Target, a DUF1524 domain-containing protein from Alteromonas: MDGDGDCQNTRHELLISTSRTSVSFKTQKTCNVKEGEWLDPYSGEVFHDSIALDLDHIVPLKFAHGHGGDKWSREKRQAFANDRENLLLVKASLNRQKGAKGPDEWLPANHLFRCDYIAKFMYVMDKYDLKLVSSEKRQIDKMLSACNG

Starting minibinder: MARPFPDRPLSPETEEEVRRYIRVLRRITGQPIPDPAEEEAFVRRHARRWQFYFPVPAAARRLRR

The predicted pose of the binder on its target:
């Protein structure tokens, strides 16, 4: 993510590309997306005002730091922070509730998304060679096995 | 919950992304590798749901590309 309060490329691009309708803008500069139609996977709700949505790291930065990311080079840390496979537009209040928790401590309120969320979380963990502690791994492996239907 | 896009064709980029995830998940959980036809059916089912939740990969975001 390129920062706050300016024409943000990643949030801006995702708001435009994931809106189910044409978007409107706050200003004529076309980088301040205002209205559209977005399905929030964490709640299952549809939102029409972009202010309700945050750009979330599915595997949070602080979680990664505590599970092996503290050893990364600056370049790898930046790659992780900007990886679109780890980014999702979600309901801001649920993102705040999630914080830096793993799937053993927090899951989306939208039960239909939980298995995809866990799968994506673990995919990103593997991609960046991040390691769960044993108790986390046991719980998450059980969740994934139950999702293999 | 808002109506999904049920008639949109599956993106090949999304199918390939899901296939990558499934291979990783099987490695992590130690599950057996299914035959190719069964794997592709599984990929298509998950990719259909995936398209409603996750951003399309950067290369596919351009509508006419």

None of these binders has been made or tested; all structures and binding effects are predictions.

## Variant 1

With I28F and A60V, we'd expect binding to be far stronger than the starting design's. In the binder's first helix, I28 only grazes target M122, K137 and D141. F28 packs against these and reaches L132, I140 and L144, and the binder shifts position. Position 60, in the third helix, makes no steady contact either way, so the likely source of the gain is the large ring covering a mostly hydrophobic patch. This variant becomes the current lead.

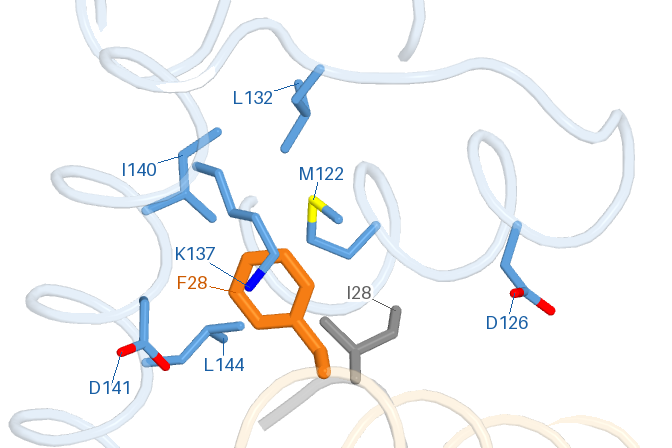
I28F beside target M122, K137, I140 and L144, with the old side chain gray, the new one orange and target residues blue. The close-ups each come from a single predicted structure, whose polar contacts are dashed; some don't hold up in repeat predictions, and the text doesn't count them.

## Variant 2

Introduced together, E17Y, Y21I and R27I are predicted to impair binding. All lie in the first helix. Y17 hydrogen-bonds to target E85 but gives up E17's salt bridge with target K120. I21 keeps Y21's packing on target A119 and Y123 and adds K120, while I27 loses the salt bridge to target D126. The binder also shifts, loosening second-helix contacts, so the cause is hard to isolate. The lead stands.

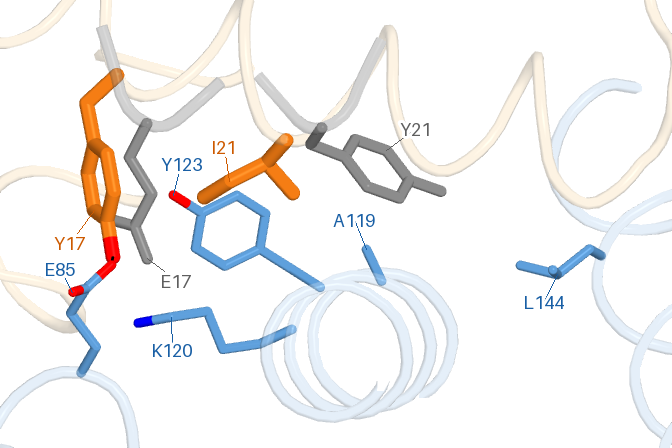
E17Y and Y21I near target E85, A119, K120 and Y123.

## Variant 3

For R27M with F28Y, the prediction is greatly impaired binding. M27 cannot form a salt bridge with target D126, and Y28 no longer packs against target I140, D141 or L144. Tyrosine's hydroxyl is costly to bury and may keep the ring from settling into the patch. Neither replacement is kept.

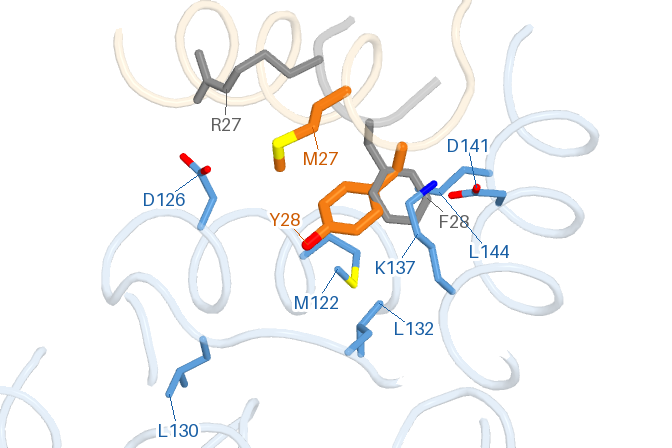
F28Y and R27M near target M122, D126, K137 and L144.

## Variant 4

The variant with V24H, F28L and P55L is predicted to bind much worse. In the current lead, V24 rests on target Y123 and D126, F28 covers its patch, and P55, in the loop after the second helix, lies against target L14 and T18. With all three altered, no reliable binding arrangement emerges, so their effects cannot be separated. The lead is unchanged.

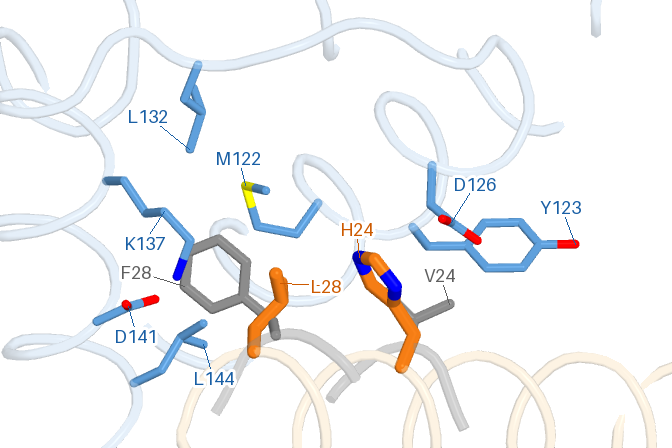
F28L and V24H near target M122, Y123, D126 and L144.

## Variant 5

Carrying E17L, R49Y and P55M, the binder should attach far less firmly, according to the prediction. The replacements remove the charges that pair E17 with target K120 and second-helix R49 with target D116, along with the rigid proline against target L14. Any of these could matter, but the modelled complex is too uncertain to say which. The variant is dropped.

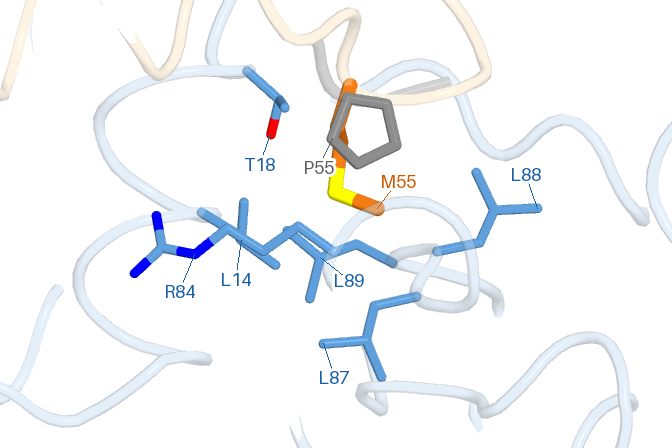
P55M near target L14, T18 and L88.

## Variant 6

R20L and P57H send predicted binding sharply down from the current lead. First-helix R20 forms a salt bridge with target E85 and a hydrogen bond with target Y123, and leucine can make neither. P57, in the third helix, only brushes E85, though it may help shape the backbone. The variant has no dependable placement on the target and is set aside.

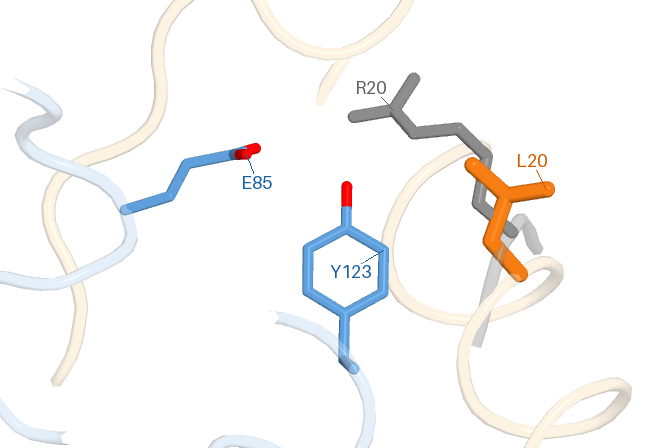
R20L near target E85 and Y123.

## Variant 7

With S11L and V56P, we'd expect weaker binding than the current lead's. Neither loop position contacts the target steadily, before or after. Elsewhere, the third helix gains packing on target I16 and S17, while binder W50 loses its hydrogen bond to target D116 and first-helix packing thins. The effect appears indirect, and the lead stands.

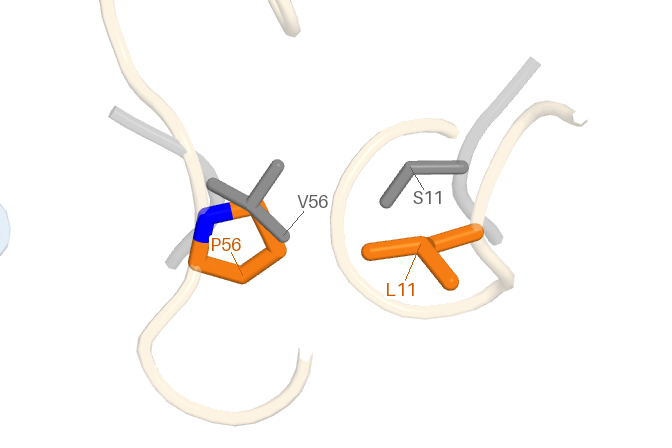
V56P and S11L, with no target residue close enough to be drawn.

## Variant 8

Introducing T14I, E17Q and V24I into the first helix improves predicted binding. E17 pairs with target K120 but also sits close to the like charge of target E85. Neutral Q17 hydrogen-bonds to both, plausibly relieving that repulsion. The slightly larger I24 adds target M122 to valine's packing on Y123 and D126, while position 14 remains out of steady contact. All three carry forward in the new lead.

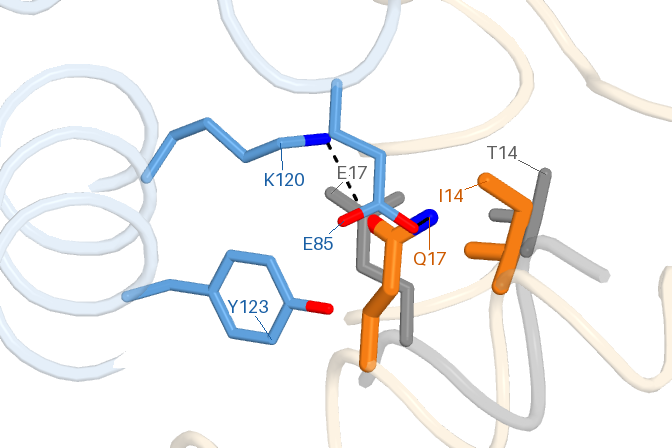
E17Q and T14I, with target E85, K120 and Y123.

## Variant 9

The prediction for F42L with H46N is impaired binding. In the second helix, F42 and H46 both skim target N148, and H46 also skims D116. Their smaller successors make no steady contact. Such light touches explain little, especially as the first helix gains packing; the larger residues may support the binder's own fold. Neither replacement is retained.

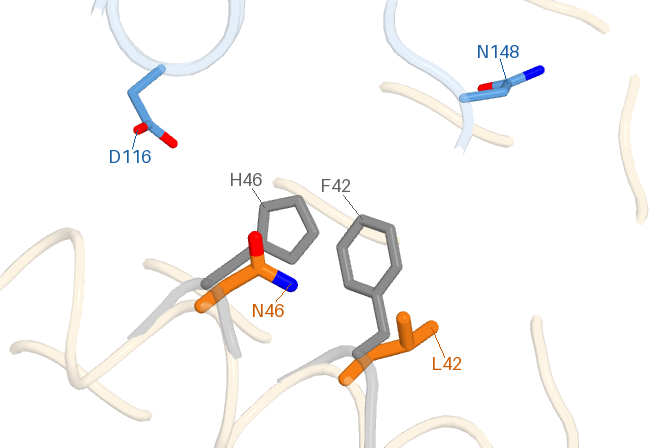
H46N and F42L near target D116 and N148.

## Variant 10

The R27N and R65N variant is predicted to bind about as well as the current lead. N27 gives up the salt bridge with target D126, and position 65, at the binder's tail, has no steady contact to lose. That bridge therefore seems dispensable, which points toward F28Y as the main problem in variant 3. The lead keeps both arginines.

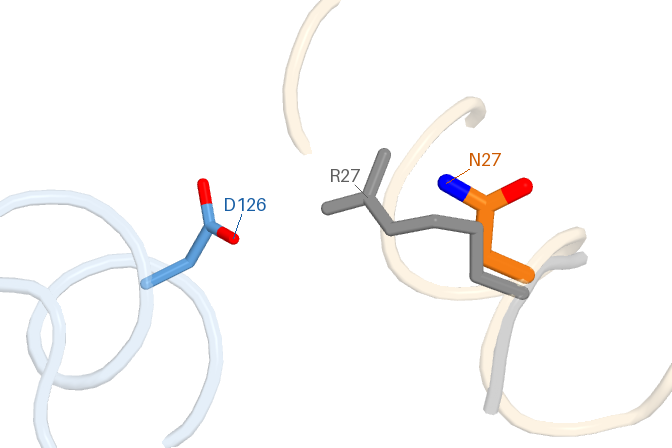
R27N near target D126.

## Variant 11

Carrying F52Q and R62M, the binder is expected to attach with about equal firmness. Second-helix F52 packs against target R20 and L39, whereas Q52 only grazes L39. The binder's opening loop may compensate, with F5 settling on target T18 and R20. Third-helix position 62 has no steady contact in either form. The lead is unchanged.

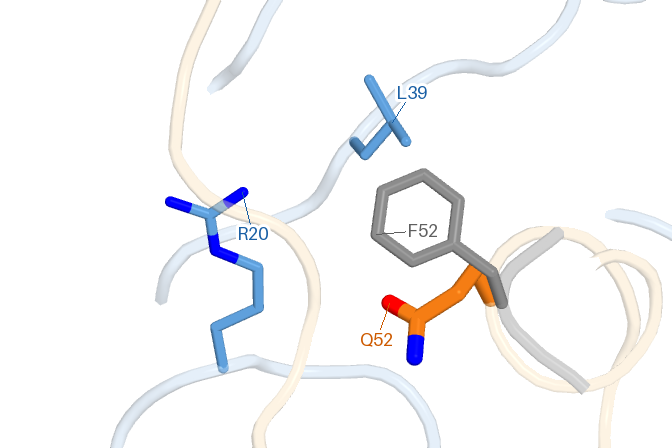
F52Q near target R20 and L39.

## Variant 12

With W50Q and R61E, predicted binding falls steeply. Second-helix W50 both hydrogen-bonds to target D116 and packs against D116, A119 and K120. Glutamine can donate a hydrogen bond but lacks the broad ring. Since third-helix R61 has no steady contact, losing tryptophan is the likelier cause, although the charge reversal may contribute. No trustworthy complex is predicted, and the variant is discarded.

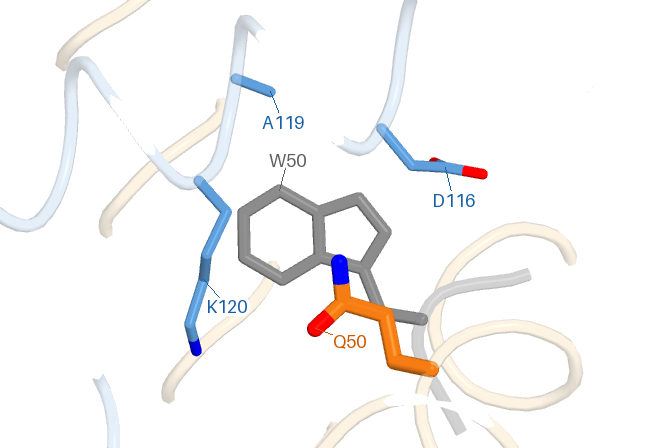
W50Q near target D116, A119 and K120.

## Variant 13

With I24V and F28I, we'd expect binding to be far weaker than the current lead's. Both restore starting residues. V24 packs only on target D126, losing M122 and Y123, and I28 merely brushes target D141 and L144. Side-chain reach along this face of the first helix appears important, so the lead retains I24 and F28.

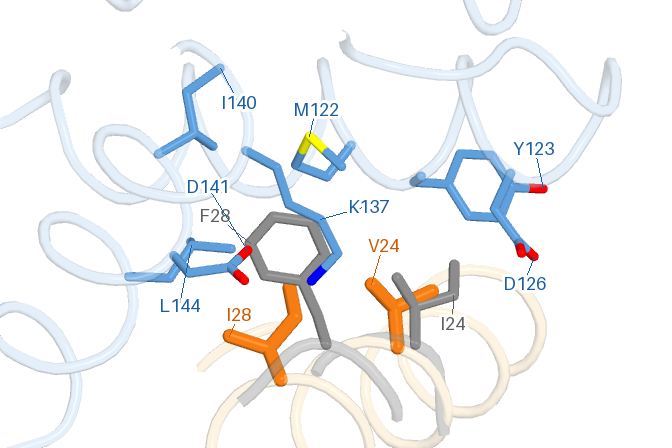
F28I and I24V near target M122, Y123, I140 and L144.

## Variant 14

Together, Q17K and T29M are predicted to impair binding severely. K17 forms a salt bridge with target E85 but loses glutamine's contacts with target K120 and Y123, perhaps because the two lysines repel. In the same helix, M29 packs on target L144 and S145, which T29 only grazed. The binder shifts, and the added contacts do not offset the losses. The lead stands.

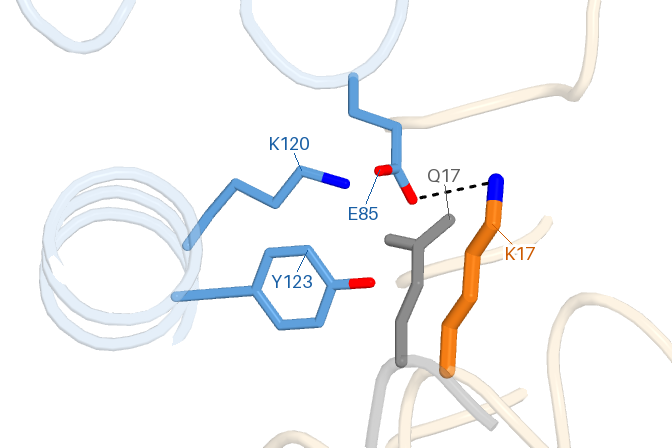
Q17K near target E85, K120 and Y123.

## Variant 15

For I33P with F52R, the prediction is improved binding. Position 33, in the loop after the first helix, makes no steady contact either way. R52 loses packing on target R20 and just brushes L39. As in variant 11, binder F5 moves onto target R20, and binder L63 now meets target I16, though some packing is lost elsewhere. The contacts do not clearly explain the gain; proline may stiffen the loop. This variant becomes the current lead.

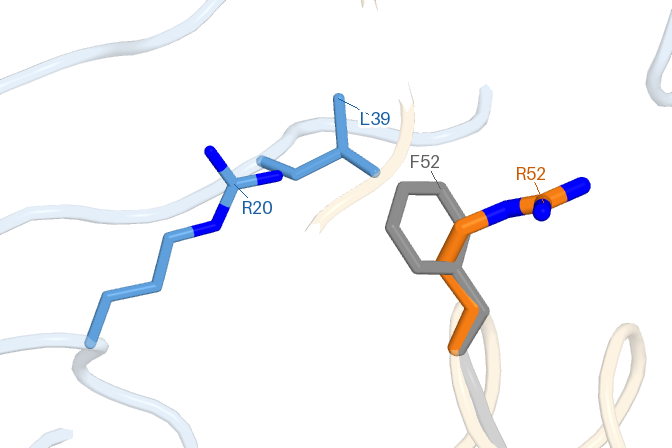
F52R near target R20 and L39.

## Variant 16

The R20Q and I24V variant is predicted to bind much worse. Q20 keeps arginine's packing on target Y123 and adds a hydrogen bond to it. V24 trades target D126 for M122, while binder Q17, Y21 and W50 each lose some packing. These exchanges hardly explain so large a drop, though variants 6 and 13 also suffered after losing the binder's R20 or I24. Both stay in the lead.

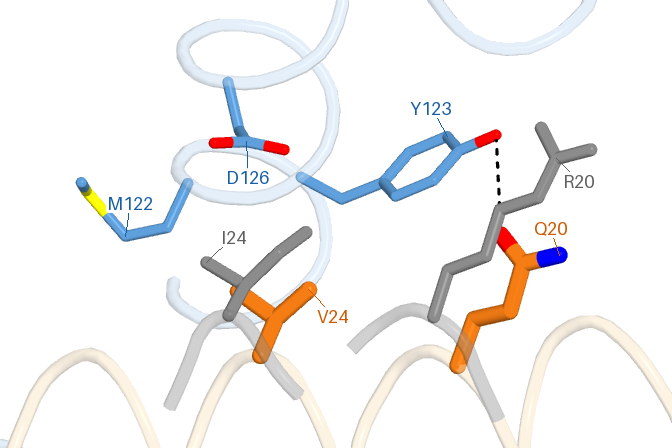
I24V and R20Q near target M122, Y123 and D126.

## Variant 17

Carrying F5W, Y21F and R49K, the binder is expected to attach less firmly. W5 spreads from target R20 onto T18 and S19. F21 preserves the packing on target A119 and M122, and K49 preserves the salt bridge with target D116. Binder L63 loses target I16, but otherwise the contacts offer little explanation. The variant is not kept.

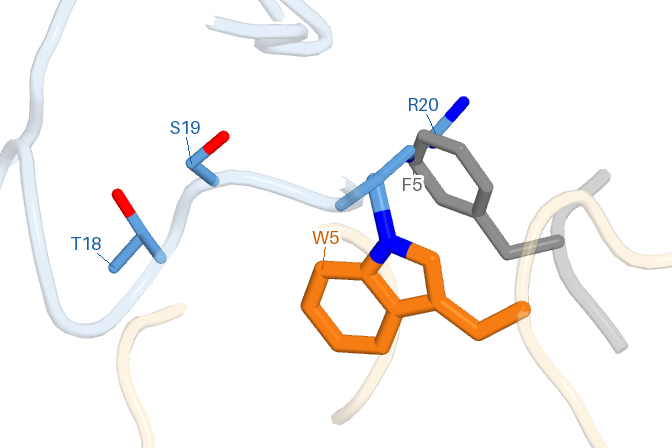
F5W near target T18, S19 and R20, with the old binder laid onto the new pose.

## Variant 18

Q17N and P55D bring predicted binding down from the current lead. The shorter N17 hydrogen-bonds to target E85 and Y123 but no longer reaches K120. D55 loses proline's packing on target L14 and only skims T18, as might be expected of a charge beside a hydrophobic side chain. Either loss could be responsible, and the lead stands.

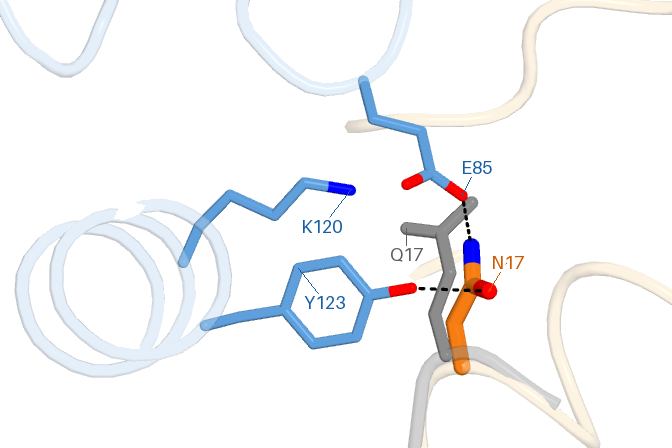
Q17N near target E85, K120 and Y123.

## Variant 19

With F5M, F28L and F54L, we'd expect far weaker binding than the current lead's. Besides the rings at 5 and 28, this removes F54, which reaches from the loop after the second helix to target I58, L88, F113, D116 and K120. The smaller side chains probably cover these surfaces poorly, but without a reliable modelled complex no single replacement can be blamed. The variant is dropped.

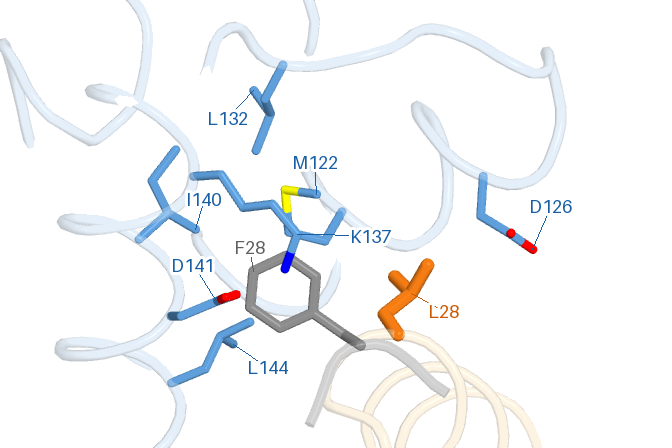
F28L near target M122, K137, I140 and L144.

## What the target wants

The best design is variant 15, predicted to bind far better than the start. It carries T14I, E17Q, V24I, I28F, I33P, F52R and A60V.

Final sequence: MARPFPDRPLSPEIEEQVRRYIRILRRFTGQPPPDPAEEEAFVRRHARRWQRYFPVPAAVRRLRR

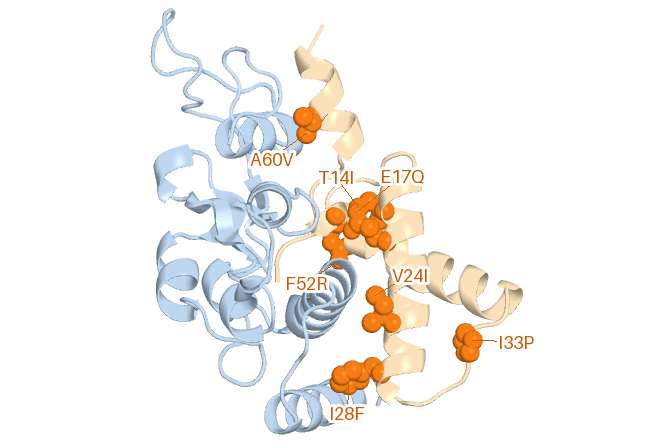
The final complex, with the target pale blue, the binder pale orange and side chains that differ from the start as orange spheres.

The predictions favor phenylalanine at binder position 28, covering target M122, I140 and L144, and isoleucine at 24, against target Y123. At 17 they favor glutamine, neutral and long enough to link target E85 and K120. They also support keeping binder R20 and Y21 along the target's A119 to Y123 stretch, R49 and W50 at target D116, Y53 and F54 around target F113, and P55 against target L14. Binder positions 27 and 52 appear more tolerant.

Because replacements came in groups, these preferences remain inferences. The predictions argue against shrinking the aromatic anchors, adding a hydroxyl at 28, placing a charge at 17 or replacing P55, and against assuming that a residue is free to change simply because it makes no contact.